Substitutions in a nanobody designed against FAM136A

The target is the protein FAM136A from the frog Xenopus laevis. The site is a helical surface where nonpolar side chains lie among glutamines, threonines and glutamates.

Target sequence: MAEEHQNRLQNAVDSMVKSLERDNIRKMQGKMFRCSAQCCEDNGASMQQVHHCIERCHTPLAQAQSLVTTELERFQNRLSRCTMNCSDQAKDAFDSGSKEAQVKAQLEGCVIKCAEEHMNLIPSMTKKLKDALAQADK

Starting nanobody: EVQLLESGGGLVQPGGSLRLSCAASGFTSFVYALSWVRQAPGKGPEWVSGISVIFGTTYYADSVKGRFTISRDNSKNTLYLQMNSLRAEDTAVYYCAKSRARDVPSLDFDYRGQGTLVTVSS

This is the structural model for those sequences.
């Protein structure tokens, strides 16, 4: 039961990442390569100047990937705190004398609720990320 | 439970090649990084290479750039390190490690495998 809900959440996150890559990141990667290629066309530039030019071309893509990574890390940390609280509640129940089967059922139900609540956040997080990536691509 | 299992180490001559594998399992994280870290006899750990799993961005220590290639098979959840043009100084125990995505390059790992020995000798 909890494993099924966690798998659905993983699949939803994977689908969101694929969408962000296809619709936003891939386009920015293409711009980075074209920009980098133009850096190599300056016959008067030193080796160091060409290197610095290429580094500047990578900055927008790096910033976009960092933005997505940071938001997903926040999402992961929020989920982790939710499931850790479930574990703490289960430990308290066990220490207070609840039977093992009852504690296990309580833990499973709590974890399922965490997964469902985080599943509900994915549409708004996707929109936030796509809007931010579109703005950064200007 | 997170498990990382390295394989593919062995004895190889200088200039030779070797491919390391790391089977990863038990991960519940969506965003993380996988790295290869090595420890030569009598020395401290050295970060070698890393990959961010979300976008596949690869990173290399200067000492291995151009010789080593990190890659990952998402369908098998397996990390690889292709090592070419091996040198005696590459002799070490190589570990597969998991960290947060923003900690690459870093030696601050959440979990590390038991390692696989690579010996480069005539």

Every structure and binding effect described here is a computed prediction, not a measurement. Numbering runs sequentially along each chain and follows no antibody scheme.

All substitutions are in the binder, whose binding loops are CDR1, CDR2 and CDR3. Each mutant is built from and compared with the baseline, the best design so far.

1. Binder Ser29 (CDR1) grazes target Gln10 and Gln76, Phe55 (CDR2) rests on target Gln65 and Val68, and Arg102 (CDR3) hydrogen-bonds to target Thr70 and forms a salt bridge with Glu73. Do p.Ser29Glu, p.Phe55Gln and p.Arg102Lys make a weaker binder? Yes, it is predicted to be weaker. No reliable pose emerges, so the cause cannot be assigned.

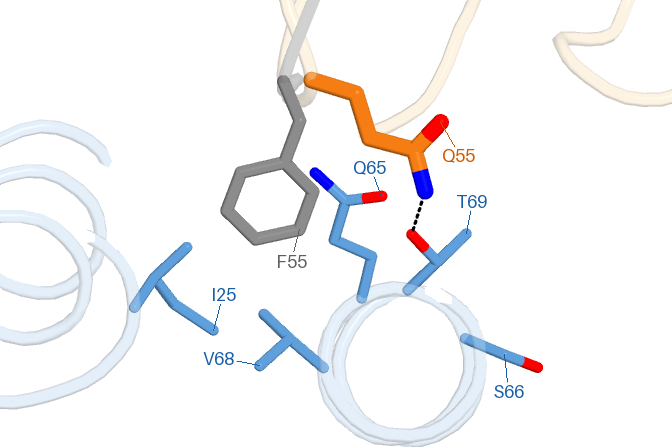
The p.Phe55Gln substitution, with the old side chain gray, the new one orange, and target Ile25, Gln65, Val68 and Thr69 blue. Only one of the repeated predictions is pictured each time, with dashes for its possible hydrogen bonds; the text follows the consensus of the predictions, so the two can differ.

2. Binder Ile54 (CDR2) lies against target Val17 and Leu72, with Ser29 and Phe55 placed as before. How do p.Ser29Val, p.Ile54Trp and p.Phe55Arg change binding? They erode predicted binding. The pose is uncertain, but added bulk and charge may suit this largely nonpolar patch poorly.

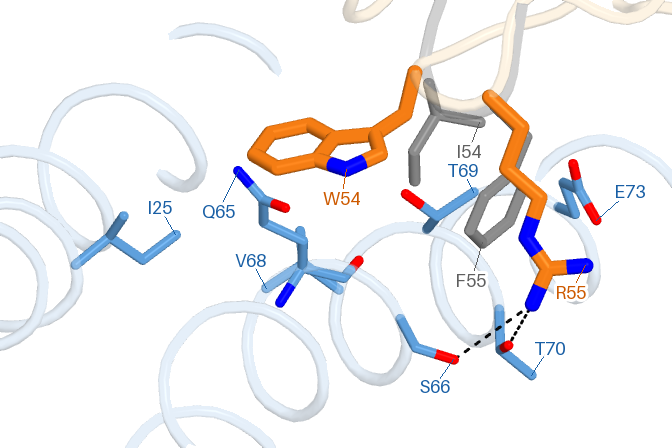
The p.Ile54Trp and p.Phe55Arg substitutions near target Gln65, Val68 and Thr69, with the old binder laid onto the new pose.

3. Binder Arg102 engages target Thr70 and Glu73. Does p.Arg102Lys alone tighten or loosen the modelled complex? It loosens it, leaving no dependable pose. Lysine keeps the charge but offers fewer hydrogen-bonding options, which may matter in this starting background.

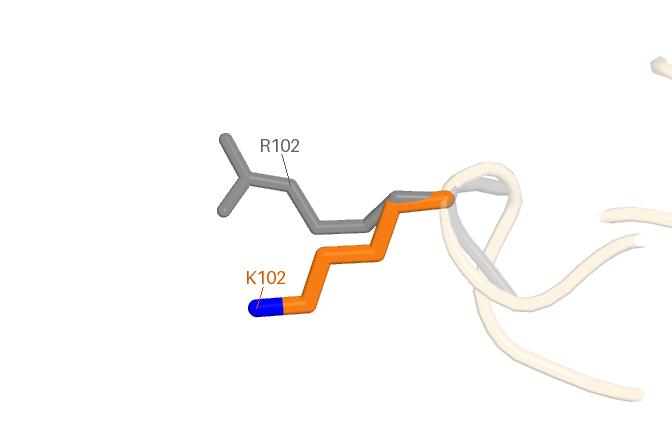
The p.Arg102Lys substitution, with the old binder laid onto the new pose and no target residue near enough to draw.

4. Binder Thr57 (CDR2) brushes target Gln65, and Arg102 pairs with target Glu73. How should p.Thr57Ser with p.Arg102Gly rank? Below the baseline in predicted binding. Glycine cannot form the salt bridge, a plausible cost, though the pose is too uncertain to confirm it.

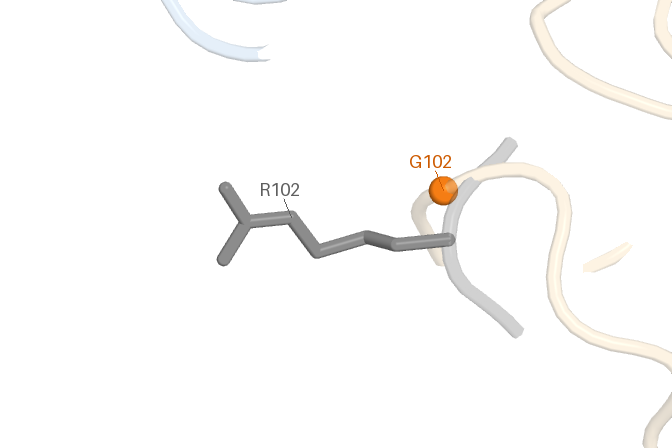
The p.Arg102Gly substitution, with the old binder overlaid on the new pose and no target residue within drawing range.

5. Binder Ser29 skims target Gln10 and Gln76, Thr57 skims target Gln65, and Arg102 holds target Thr70 and Glu73. Are p.Ser29Glu, p.Thr57Asn and p.Arg102Lys likely to strengthen binding? Yes, the prediction improves, and this mutant becomes the baseline. Glu29 settles against target Gln76 and Asn57 hydrogen-bonds to target Gln65, while Lys102 has no lasting contact. Since lysine alone does harm, the other two substitutions probably supply the gain between them.

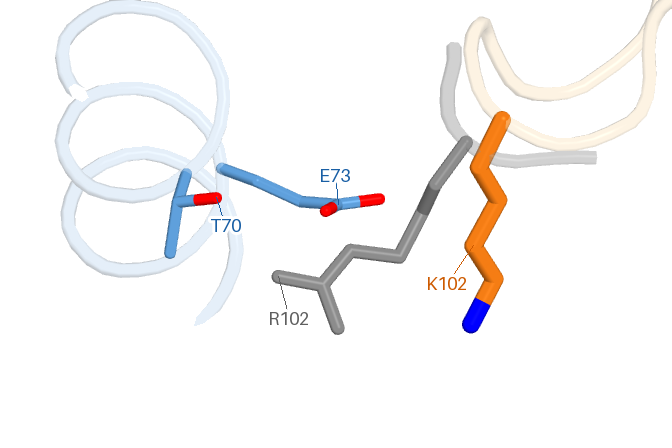
The p.Arg102Lys substitution beside target Thr70 and Glu73.

6. Binder Asn57 bonds to target Gln65, whereas Ala33 (CDR1) and Lys102 lack steady partners. Do p.Ala33Ser, p.Asn57Thr and p.Lys102Arg make a weaker binder? Yes, weaker in the model. Arg102 regains the salt bridge to target Glu73, Thr57 bonds to target Gln65, and Ser33 stays out of contact. These contacts do not explain the decline.

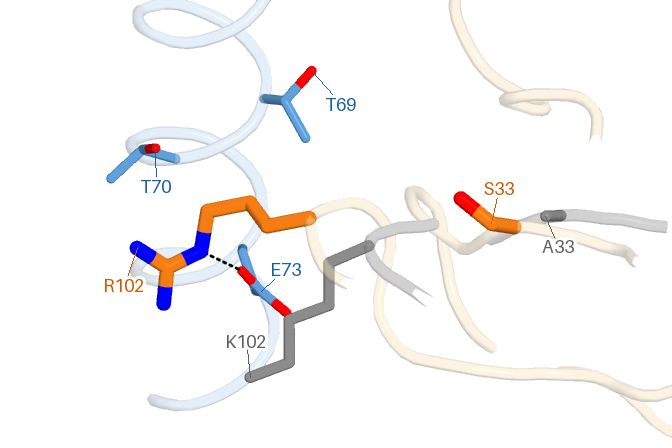
The p.Lys102Arg and p.Ala33Ser substitutions with target Thr69, Thr70 and Glu73.

7. Binder Glu29 leans on target Gln76, and Asn57 bonds to target Gln65. How do p.Glu29Ser and p.Asn57Arg change binding? They are predicted to erode it. Both positions keep only glancing contacts. That loss apparently outweighs gains elsewhere, including a salt bridge from binder Arg100 to target Glu73.

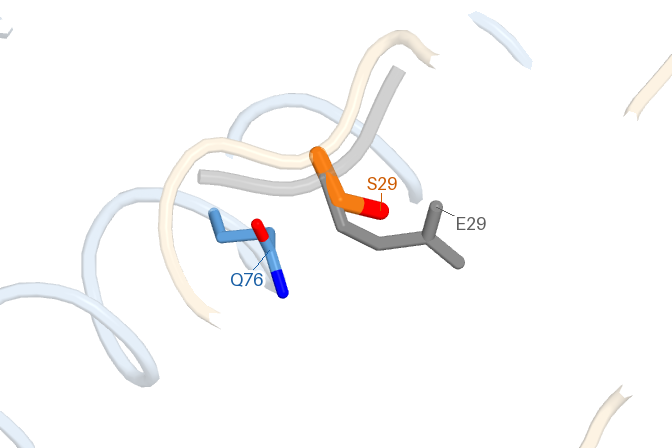
The p.Glu29Ser substitution beside target Gln76.

8. Binder Glu29 meets target Gln76, and Ile54 covers target Val17 and Leu72. Do p.Glu29Leu and p.Ile54His tighten or loosen the modelled complex? They loosen it greatly, and no trustworthy pose remains. A polar ring may fit badly against valine and leucine, although its effect is not isolated.

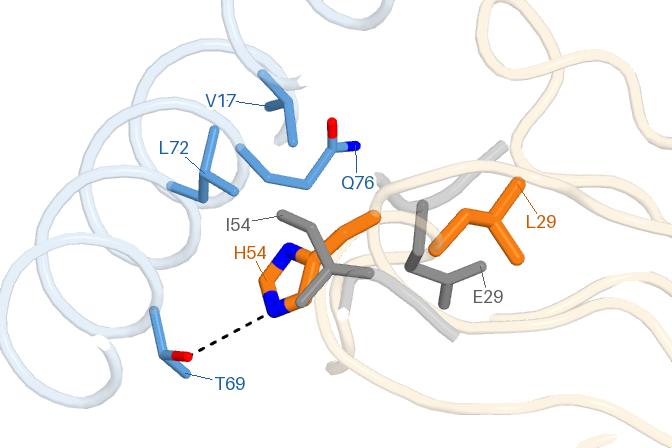
The p.Ile54His and p.Glu29Leu substitutions with target Val17, Thr69, Leu72 and Gln76.

9. Binder Val31 (CDR1) touches target Leu72 and makes a backbone hydrogen bond with target Gln76, while Glu29 and Ile54 sit as before. Where should p.Glu29Gln, p.Val31Ser and p.Ile54Gln rank together? Far below the baseline in predicted binding. The pose is unresolved, but making both of these neighbours of target Leu72 polar may remove too much hydrophobic contact.

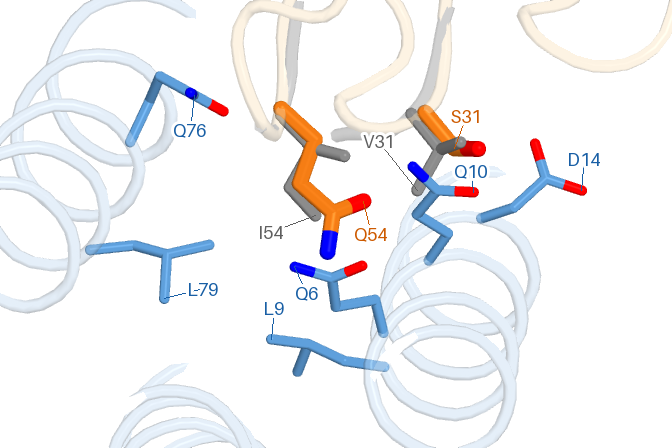
The p.Ile54Gln and p.Val31Ser substitutions with target Leu9, Gln10, Gln76 and Leu79, the old binder laid onto the new pose.

10. In the binder's CDR3, Ser99 has no steady contact and Arg100 only grazes target Glu73. Are p.Ser99Thr and p.Arg100Gly likely to strengthen binding? No, they are predicted to be about neutral, and the baseline stays. Neither new residue engages the target, while binder Lys102 reaches target Ser66 and Thr69. The replaced side chains seem to contribute little.

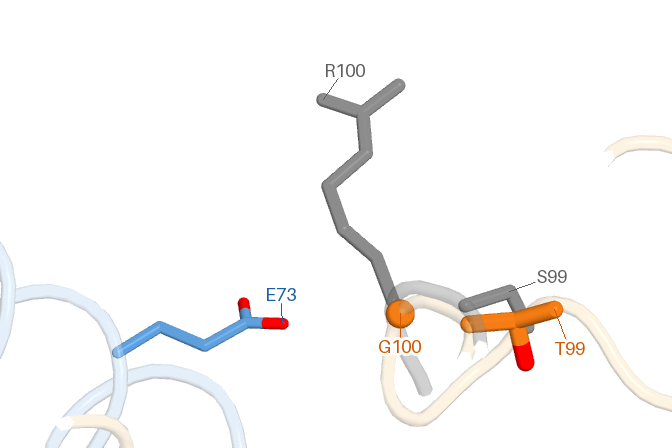
The p.Arg100Gly and p.Ser99Thr substitutions near target Glu73.

11. Binder Ser52 (CDR2) and Pro105 (CDR3) make no lasting target contact. Do p.Ser52Gln and p.Pro105Arg make a weaker binder? No, it is predicted to be stronger, and both are carried forward. Neither new residue touches the target steadily, so contacts do not explain the gain. Altered loop shape is one possibility.

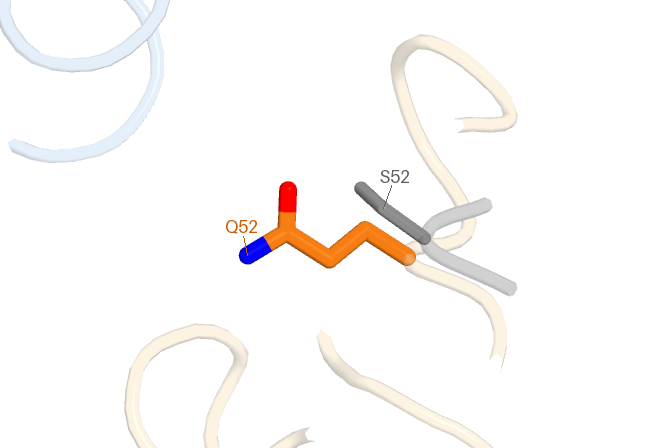
The p.Ser52Gln substitution, with no target residue close enough to draw.

12. Binder Phe55 rests on target Gln65 and Val68. How does p.Phe55Gln change binding? It sharply erodes predicted binding, and the model finds no convincing pose. This lone substitution suggests that the ring supplies nonpolar packing that a flexible amide cannot replace.

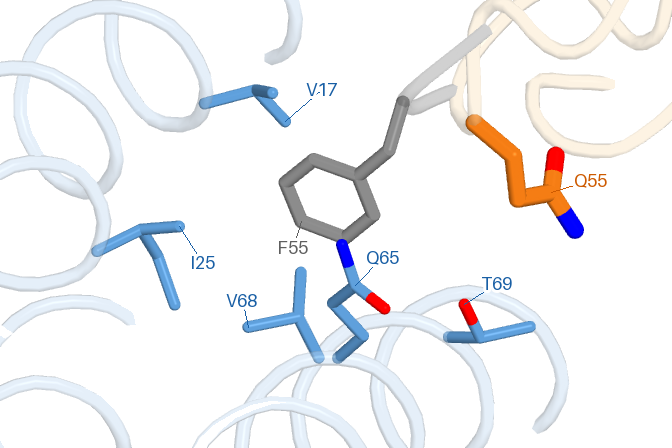
The p.Phe55Gln substitution among target Val17, Ile25, Gln65, Val68 and Thr69.

13. Binder Asn57 hydrogen-bonds to target Gln65. Does p.Asn57Ser tighten or loosen the modelled complex? It loosens it. Serine keeps a bond to the same partner, as threonine does in mutant 6, so the bond alone cannot explain the preference. Asparagine's amide may offer better reach or geometry.

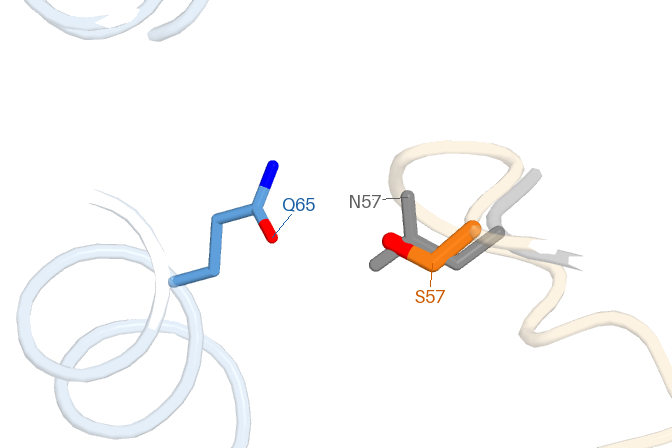
The p.Asn57Ser substitution beside target Gln65.

14. Binder Val31 now lies against target Leu72 and Glu73, with a backbone bond to Gln76. How should p.Val31Asn rank? Above the baseline in predicted binding, so it is kept. Asn31 contacts target Thr69 and hydrogen-bonds to Glu73, while binder Ile54 and Phe55 also reach target Thr69. The amide probably helps by donating a bond to the carboxylate, which valine's side chain cannot do.

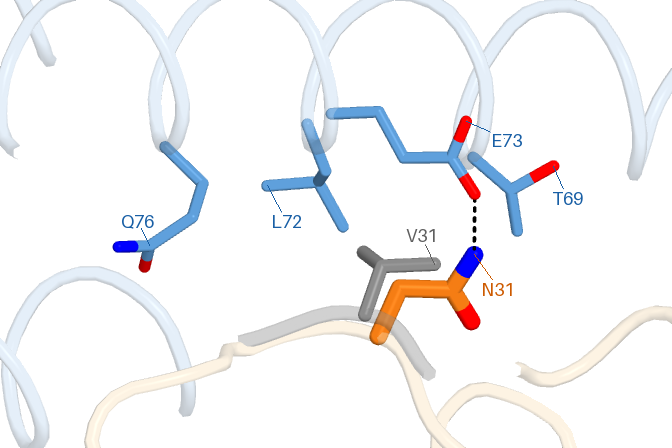
The p.Val31Asn substitution with target Thr69, Leu72, Glu73 and Gln76.

15. Binder Glu29 now only brushes target Gln10 and Gln76, Asn31 bonds to target Glu73, and Ile54 meets target Val17, Thr69 and Leu72. Are p.Glu29Ser, p.Asn31Val and p.Ile54Leu likely to strengthen binding? No, they are expected to weaken it. Leu54 keeps the same partners and Ser29 remains peripheral, but Val31 lacks the bond to target Glu73, and binder Phe55 leaves target Thr69. Reversing the previous gain may be explanation enough.

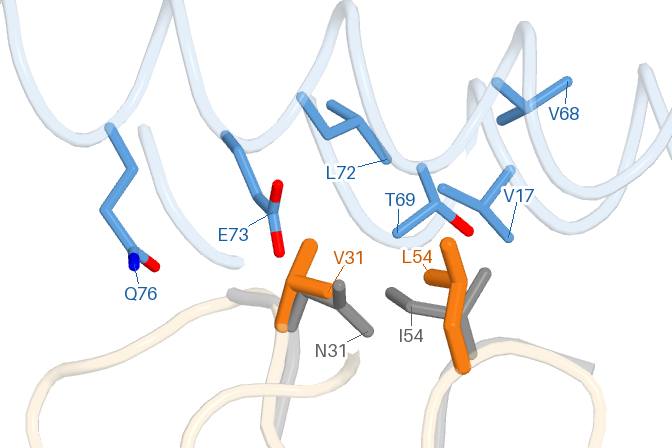
The p.Asn31Val and p.Ile54Leu substitutions with target Val17, Thr69, Leu72 and Glu73.

16. Binder Thr28 (CDR1) grazes target Gln10, and Phe30 nestles among target Leu9, Gln10, Val13, Phe75, Gln76 and Leu79. Binder Phe55 spans target Glu21, Ile25, Gln65, Val68 and Thr69. Do p.Thr28Leu, p.Phe30Val and p.Phe55Trp make a weaker binder? Yes, far weaker by prediction. Val30 reaches target Val13, Leu72 and Phe75 but not Leu9, Gln10 or Leu79. Leu28 picks up target Gln6 and Leu79, Trp55 trades target Glu21 for Val17, and binder Asn57 loses its hydrogen bond. An underfilled hollow and a disturbed CDR2 could both contribute.

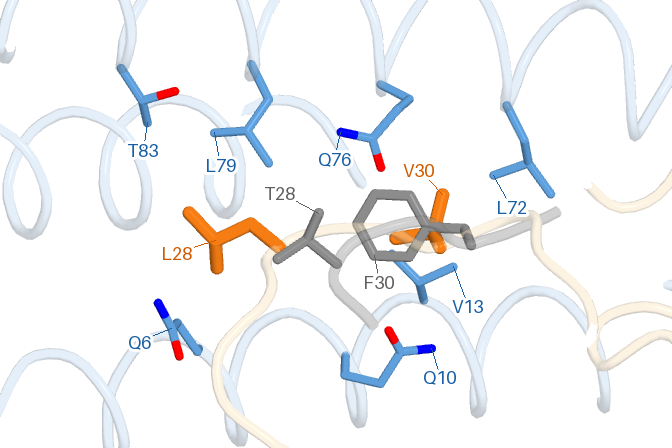
The p.Phe30Val and p.Thr28Leu substitutions with target Gln6, Gln10, Val13, Leu72, Gln76 and Leu79.

17. Binder Glu29 lightly touches target Gln10 and Gln76. How does p.Glu29His change binding? It erodes computed binding. His29 hydrogen-bonds to target Gln76, and binder Lys76 forms a salt bridge with target Asp14. However, binder Phe30, Ile54 and Phe55 lose target Leu79, Val17 and Thr69, respectively. The new polar contacts seem to come at the expense of more valuable packing.

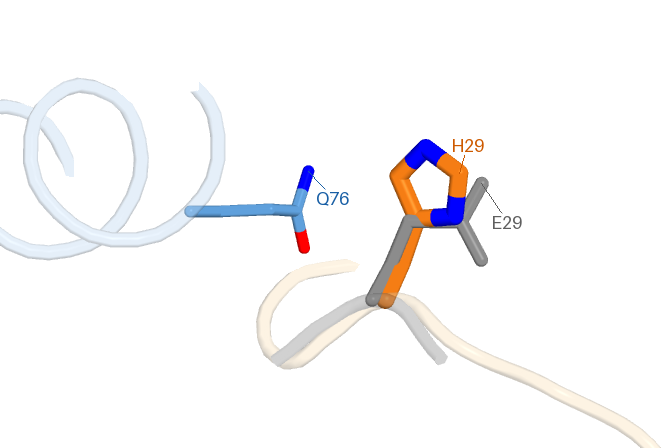
The p.Glu29His substitution beside target Gln76.

18. Binder Glu29 skims target Gln10 and Gln76, and Ile54 fits against target Val17, Thr69 and Leu72. Do p.Glu29Gln and p.Ile54Phe tighten or loosen the modelled complex? They loosen it greatly, leaving no credible pose. Phenylalanine may be too bulky here despite being nonpolar, though the lost charge at position 29 could also matter.

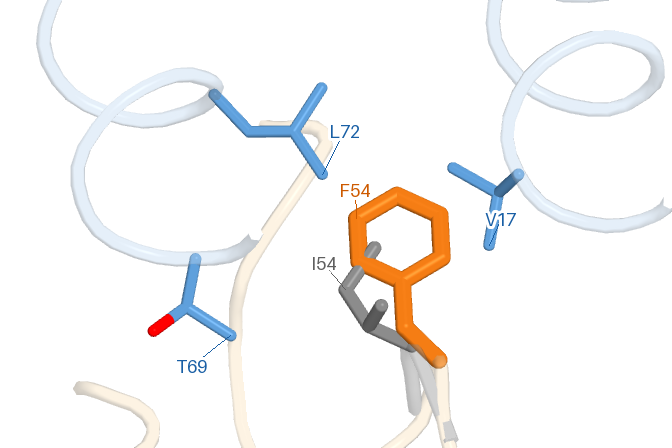
The p.Ile54Phe substitution with target Val17, Thr69 and Leu72.

The best design is mutant 14, which carries p.Ser29Glu, p.Val31Asn, p.Ser52Gln, p.Thr57Asn, p.Arg102Lys and p.Pro105Arg. Its predicted binding is far better than that of the starting design, and its interface is modelled with moderate confidence.

Final sequence: EVQLLESGGGLVQPGGSLRLSCAASGFTEFNYALSWVRQAPGKGPEWVSGIQVIFGNTYYADSVKGRFTISRDNSKNTLYLQMNSLRAEDTAVYYCAKSRAKDVRSLDFDYRGQGTLVTVSS

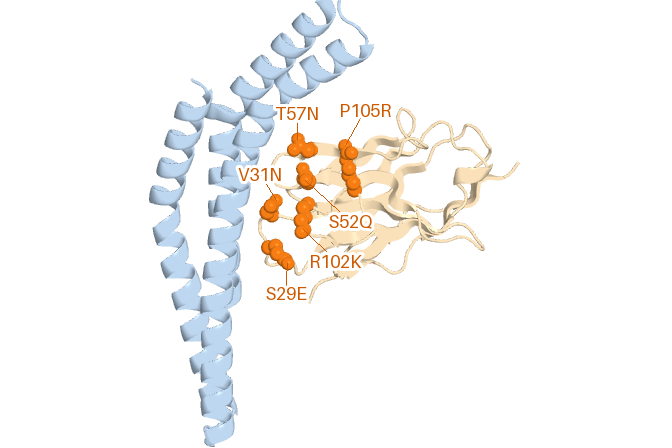
The final complex, with the target pale blue, the binder pale orange, and side chains that differ from the start as orange spheres.

Against this target, the predictions favor a nonpolar core of three binder residues. Phe30 fills the hollow around target Leu9, Val13, Phe75 and Leu79, Ile54 covers target Val17 and Leu72, and Phe55 lies over target Ile25 and Val68. The evidence is most direct for Phe55, since positions 30 and 54 change only alongside others.

Around that core, they favor asparagine at binder positions 31 and 57, bonding to target Glu73 and Gln65 respectively, and glutamate at binder position 29. Binder Gln52 and Arg105 are favored as a pair, for reasons the contacts do not reveal. The salt bridge from binder position 102 appears dispensable once Glu29 and Asn57 are present.

The predictions argue against polar residues at binder positions 54 and 55 and, more tentatively, against a large ring at 54 or a small side chain at 30. They also caution against adding a hydrogen bond or salt bridge at the cost of core packing.